The target is chorismate-pyruvate lyase from Crossiella. Its site combines a largely nonpolar helical patch, strands bearing both hydrophobic and charged side chains, and neighbouring loops. The binder is an 81-residue helical minibinder.

Target sequence: MPVPLGDLSDLPATTRMLLAADGSTTALLEALLRAPLTAVVDRQETHTANSVPAPLREMLRTARGGGYVHRHSRLLTPTEQVVSINLVLLPRQEADALIPPGQRPLGRHLTGNRLAAGREALGRFTAHWPPRSGLEPCVGKDYLIHLRSGARIYVRELFNPCLVAPR

Starting binder: MRPESLRRVFRLYEEALELARRIGDERARGRAAFSREEKLELSASIRETVRFLRRELEENRDDPEAAEFLRRLIDIYESAL

In silico complex, binder last:
């Protein structure tokens, strides 16, 4: 279960930089690893507006009658090492424009098509790696991407502890 | 709900959806959802999560929509024990 991280001062320098950054996580990881990364979508599910409880819809600024796409993906190195495991919630009515073709990472797609207006950090936390079955601690962060349309995308990123040390 | 609490509850909600999906998938295969070691670690984490959610429920008892959501979220986590 995710547990909030407070002070980053006890974390390794690269971990502190990655968690504190407000730019493209994919670009930072590519620079760190000196390798291009590709996205593999493990699961993508469309949910109705009622599937997200009313208290949580406020964070996403969901229009009435809208829904969400839950997109679960991994970022991989050319040797298929898993770098991050990611969750994205994006507005259903904009999904066709927002969902990247093929294996293009979401952030690169949004930038290349000038769809993003900004990012809003939500927080950083510890979790388990991998998220469904792992016992190993990892770090992660979440944020909102503010779209030029006025809608918001939620992003949660968990980082492979072998590549981004949690302590 | 306070902003930092809302963010944590959001993460726990998304984790609860994944937890429920794993339990359902393994049940459909006629298998246990978790190993003994996984159950021990998961149970400790779930109990801590439920303690946090019960504190949030108390803090939000005067907001019917928030209270109902928090109760449902607690039920999901407790069903995994």
């Amino acid at each position: 279960m995710p547990v909030p991280l407070g002070d980053l001062s006890d974390l390794p320098a690269t971990t502190r930089m990655l968690l504190a950054a407000d730019g493209s996580t994919t670009a930072l990881l590519e620079a760190l690893l000196r390798a291009p990364l590709t996205a593999v979508v493990d699961r993508q599910e469309t949910h109705t507006a009622n599937s997200v409880p009313a208290p949580l819809r406020e964070m996403l600024r969901t229009a009435r009658g809208g829904g969400y796409v839950h997109r679960h993906s991994r970022l991989l190195t050319p040797t298929e090492q898993v770098v991050s495991i990611n969750l994205v919630l994006l507005p259903r009515q904009e999904a066709d424009a927002l969902i990247p073709p093929g294996q293009r990472p979401l952030g690169r797609h949004l930038t290349g098509n000038r769809l993003a207006a900004g990012r809003e950090a939500l927080g950083r936390f510890t979790a388990h790696w991998p998220p469904r079955s792992g016992l190993e601690p990892c770090v992660g962060k979440d944020y909102l991407i503010h779209l030029r349309s006025g809608a918001r995308i939620y992003v949660r990123e968990l980082f492979n502890p072998c590549l981004v040390a949690p302590r | 709900m306070r902003p930092e609490s809302l963010r944590r509850v959001f993460r726990l909600y998304e984790e609860a959806l994944e937890l429920a999906r794993r339990i359902g998938d393994e049940r459909a295969r006629g298998r246990a959802a978790f190993s003994r070691e996984e159950k021990l670690e998961l149970s400790a984490s779930i109990r801590e999560t439920v303690r946090f959610l019960r504190r949030e429920l108390e803090e939000n008892r005067d907001d019917p929509e928030a209270a109902e959501f928090l109760r449902r979220l607690i039920d999901i986590y407790e069903s995994a024990l």

Binder helix 1 supplies most of the starting interface: F10 lies among target L56, M59, L60, L89 and Y154, R11 pairs with target D142, and E14 hydrogen-bonds to target H70. Every structure here is predicted, and every binding outcome is computed from those structures rather than measured. Each design is compared with the reference, the best design so far.

As a variant of the starting binder, E37Q is predicted to bind about equally well. In helix 2, E37 only grazes target L135, and glutamine finds no lasting partner, so the charge seems to matter little here. The mutation is not kept.

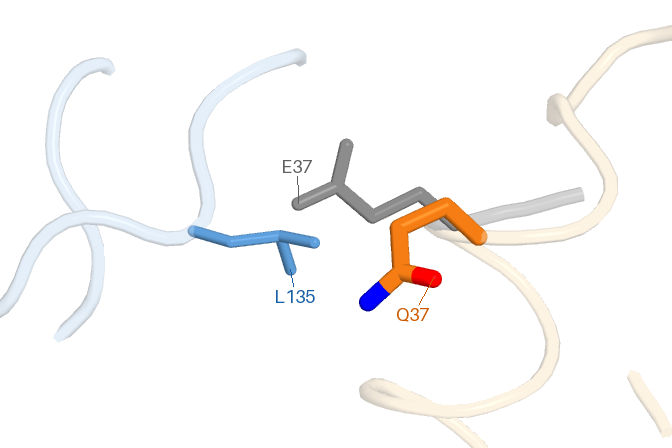
E37Q near target L135, with the old side chain in gray, the new one in orange and target residues in blue. Throughout, dashed lines are the polar contacts of just the one model drawn; only those that persist from model to model count as bonds in the text.

Introduced together, R22I, E41I and F69I give a predicted affinity that is severely compromised. In the reference, R22 in helix 1 hydrogen-bonds to the backbone of target R132, E41 in helix 2 rests against target L135, and F69 in helix 3 covers target P53, P55 and L56. Isoleucine cannot replace that hydrogen bond, but the design has no reliable placement and the blame cannot be divided.

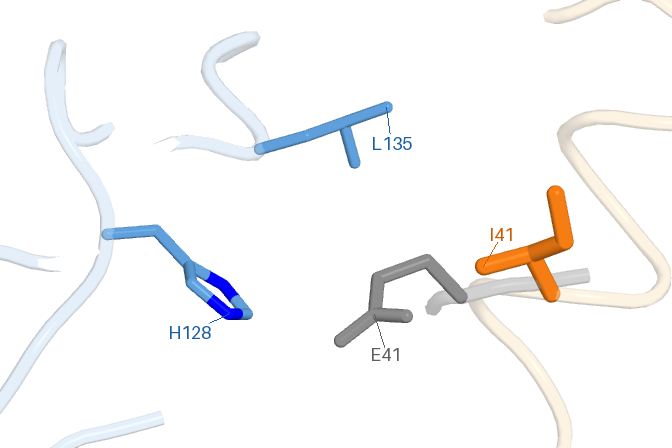
E41I beside target H128 and L135, with the variant laid onto the earlier design's pose.

F69M on the binder: predicted binding is up against the reference. Methionine keeps the contacts with target P53, P55 and L56, while binder Y13 gains target V52 and binder E65 gains target P55. A flexible chain may fit this proline-rich surface better than a rigid ring. This design becomes the reference.

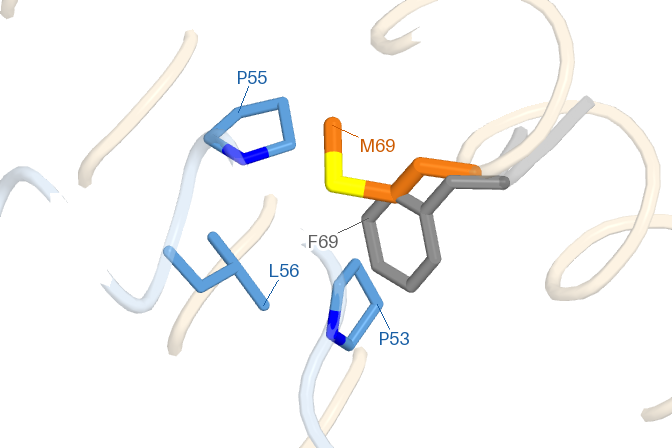
F69M with target P53, P55 and L56.

The design with L6F, E18F and R22K shows a large loss in computed affinity. These helix 1 positions previously offered L6 against target P55, a salt bridge from E18 to target R43, and the hydrogen bond from R22 to target R132. Added bulk or lost polar pairing could be responsible, though the modelled complex is too uncertain to tell.

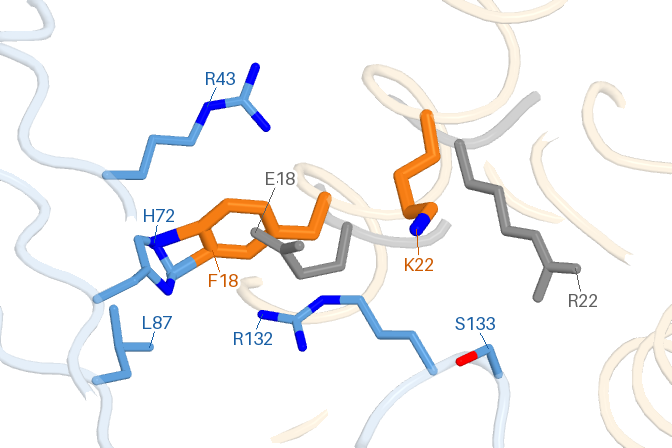
E18F and R22K with target R43, H72, L87, R132 and S133.

With Y13A, E38S and M69I, the binder is predicted to be much weaker. Alanine removes the helix 1 tyrosine that hydrogen-bonds to the backbone of target S51 and lies over V52, P53 and L56. Binder E38 only skims target S133, while isoleucine puts a branch at position 69. No dependable binding mode emerges, so the missing tyrosine is only a suspect.

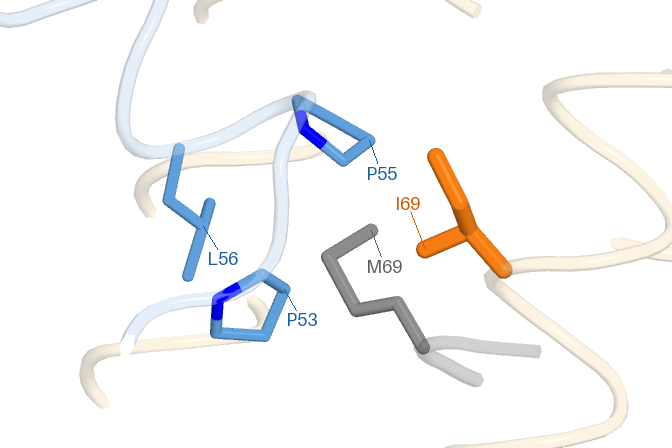
M69I beside target P53, P55 and L56, with the variant laid onto the earlier design's pose.

Introducing E14Q, M69V and Y77W sharply reduces the expected affinity. Glutamine removes the charge facing target H70, valine shortens the side chain at target P53, P55 and L56, and tryptophan enlarges the helix 3 residue against target M1. The binder cannot be placed with confidence, and the individual effects stay unresolved.

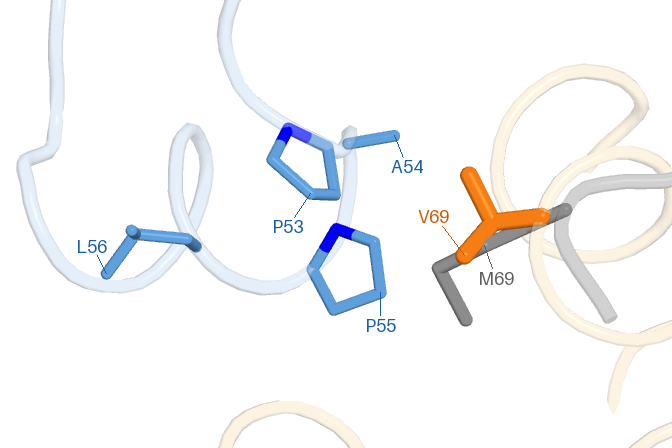
M69V with target P53, A54, P55 and L56.

L12V and E14D in helix 1: modelled binding is down. Binder V12 settles against target M1, which leucine only brushed. The shorter D14 keeps target L87 and forms a salt bridge with target R156, but gives up L89 and the hydrogen bond to H70. Binder E15 meanwhile loses its own bridge to R156, so the design may simply relocate a charge pair while sacrificing reach.

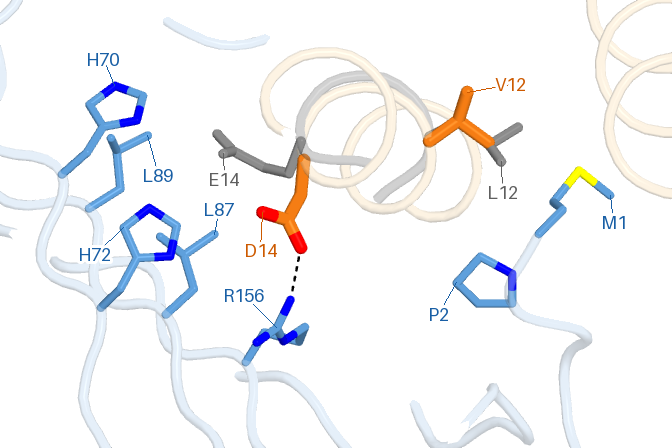
E14D and L12V with target M1, P2, H70, L87, L89 and R156.

The R7M and E14Y design shows a gain in predicted affinity. In helix 1, M7 retains target L122 and adds target M59. Binder Y14 trades the hydrogen bond to target H70 for packing against it, and keeps target L87 and L89. Both mutations plausibly bury more nonpolar surface, though neither is tested alone. Both join M69 in the new reference.

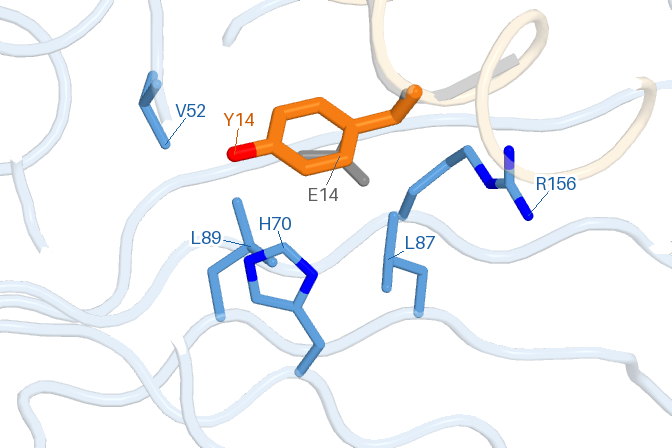
E14Y with target V52, H70, L87, L89 and R156.

As a variant of this reference, F10Q with Y13K and F34L is predicted to be a far weaker binder. Binder F10 and Y13 both covered the hydrophobic surface around target L56, whereas F34, in a loop, had no persistent target contact. Polar replacements probably suit that surface poorly, but there is no trustworthy pose to confirm it.

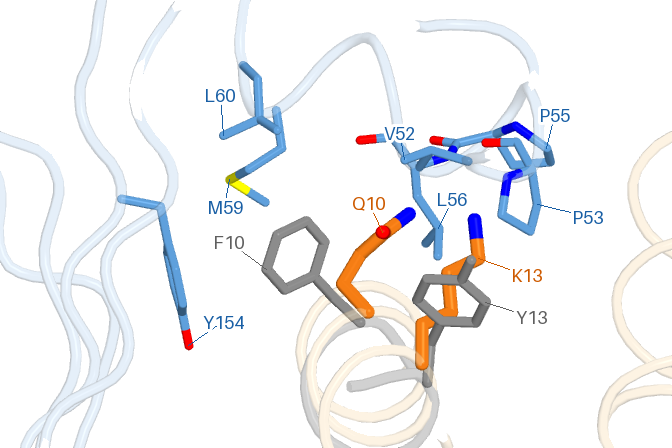
F10Q and Y13K near target P53, L56, M59 and Y154, with the variant laid onto the earlier design's pose.

Introduced alone, F10M leaves the computed affinity badly compromised. Methionine still meets target L56, M59 and Y154 but misses L89. Binder Y14 also loses target H70, and binder E15 loses target M1. In this background, the phenyl ring may help seat the neighbouring part of helix 1.

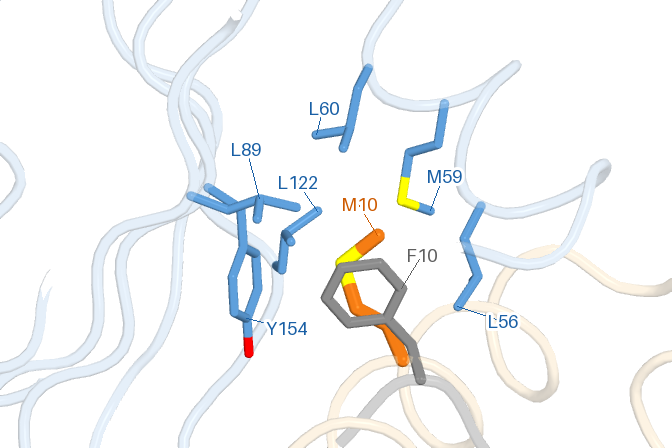
F10M with target L56, M59, L60, L89, L122 and Y154.

R21M and E38Y on the binder: predicted binding is down steeply. In helix 1, M21 removes a positive charge close to target R43 and adds target H72. In helix 2, Y38 extends from target L135 across R132, S133 and G134, hydrogen-bonding to the R132 backbone. These local gains do not explain the result. Elsewhere, binder F10 loses target L89 and binder E18 switches its salt bridge from target R43 to R156, suggesting an unfavourable shift of helix 1.

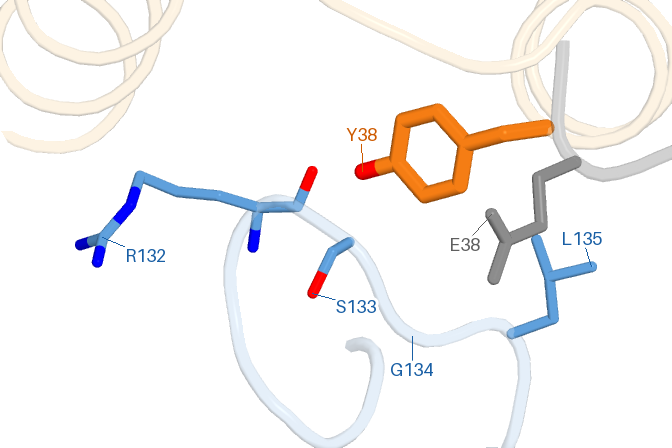
E38Y with target R132, S133, G134 and L135.

The V9W and E41L design shows a large loss in modelled affinity. Binder V9 was at the fringe of target L56, and tryptophan makes no stable contact. Binder L41 keeps target L135 but drops H128. Binder F10 and Y13 also lose target M59 and L56, respectively, which may outweigh new contacts at the target's N-terminus.

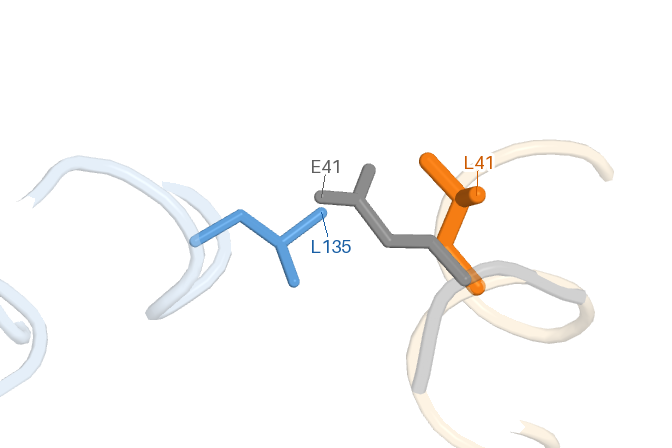
E41L beside target L135, with the old binder laid onto the new pose.

With M7R, F10M and E18W, all in helix 1, the design is predicted to be a weaker binder than the reference. Binder R7 keeps target L122 but lets go of M59, and binder M10 holds target L56 and Y154 while losing M59 and L89. Binder E18 had a salt bridge to target R43 and a hydrogen bond to target H72, and tryptophan finds no lasting contact in their place. Thinner packing and lost polar pairing may both contribute.

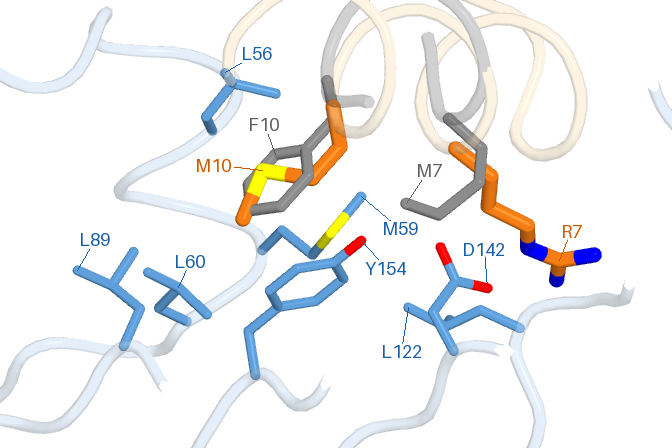
F10M and M7R with target L56, M59, L89, L122 and Y154.

Introduced into helix 3, A66L greatly lowers the expected affinity. The alanine scarcely reaches target P55, and leucine makes fuller contact. However, binder Y13 loses target L56, and binder S45 loses its hydrogen bond to the backbone of target M1. The larger side chain may prop the binder away from the site.

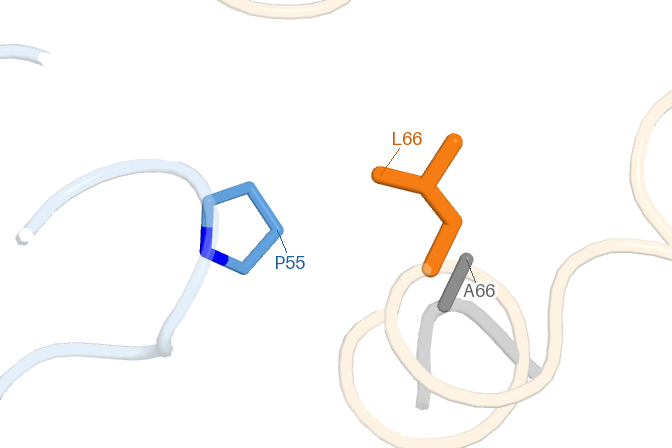
A66L with target P55.

Y14M on the binder: computed binding is far below the reference. Methionine keeps target L87 and L89 but loses H70, and binder R11 slips off target P2. Binder Y13 regains target V52, while binder E65 comes close to the like-charged target E58. With F10 one helical turn away, methionine may be unable to make up for the tyrosine's broad ring.

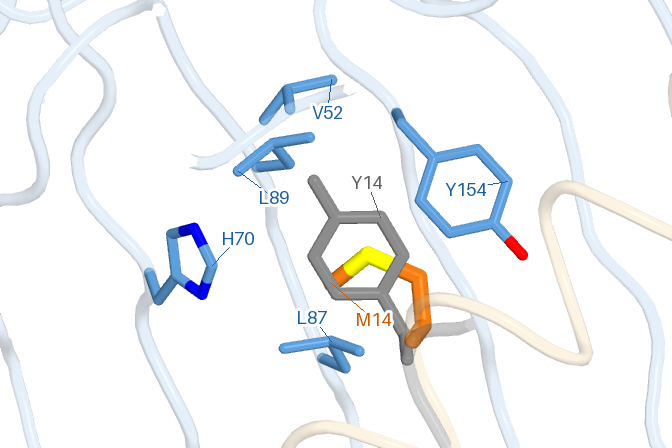
Y14M with target V52, H70, L87, L89 and Y154.

The design with M7R, F10M and Y14M shows a gain in predicted affinity and becomes the reference. Binder R7 keeps target L122 and gives up M59, which binder L6 picks up. Binder M10 holds target L56, M59 and Y154 but leaves L89, while binder M14 covers target L87 and L89 and exchanges H70 for Y154. Each methionine alone brings a large predicted loss, so the two may need to settle around Y154 together, although a contribution from R7 cannot be separated out.

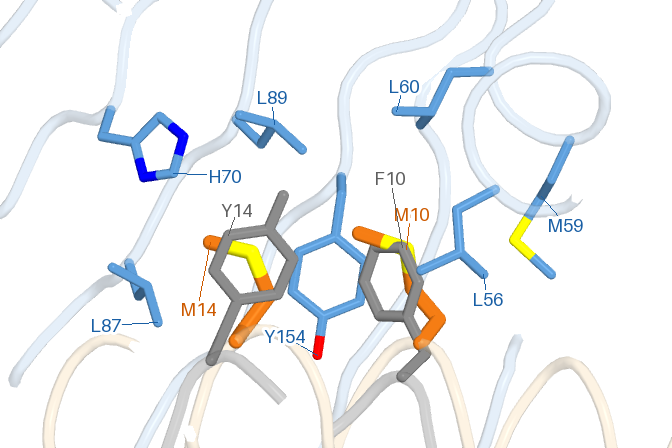
F10M and Y14M with target L56, M59, H70, L87, L89 and Y154.

This design is the best overall and is predicted to bind far better than the starting binder, with a confidently modelled interface. Its net mutations are F10M, E14M and F69M.

Final binder: MRPESLRRVMRLYMEALELARRIGDERARGRAAFSREEKLELSASIRETVRFLRRELEENRDDPEAAEMLRRLIDIYESAL

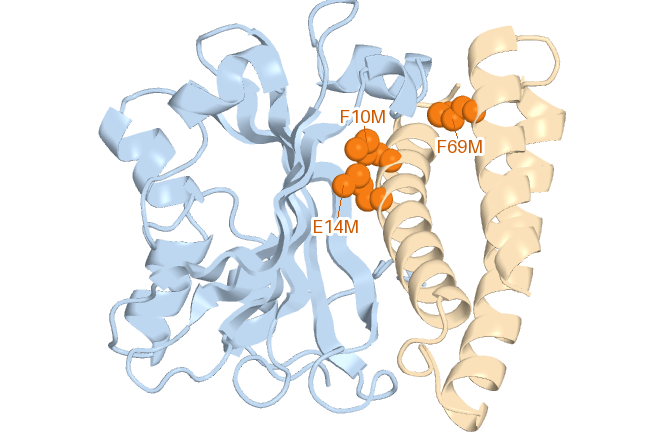
The final complex, with the target in pale blue, the binder in pale orange and the side chains changed by F10M, E14M and F69M as orange spheres.

The predictions favour a binder whose helix 1 lays nonpolar side chains at positions 10 and 14 across target L56, M59, L87, L89 and Y154. These positions are best chosen together: F10 with Y14 does well, and two methionines with R7 do better. Binder Y13 and a flexible M69 cover the patch around target P53. Around this core, the best design keeps salt bridges from binder R11, E15 and E18 to target D142, R156 and R43, respectively. The predictions disfavour a lone methionine swap in the aromatic pair and leucine's bulk at position 66. Polar replacements at 10 and 13, branched residues at 69, aromatics at 18 and aliphatic residues at 41 also look worth avoiding, though each is seen only alongside other mutations.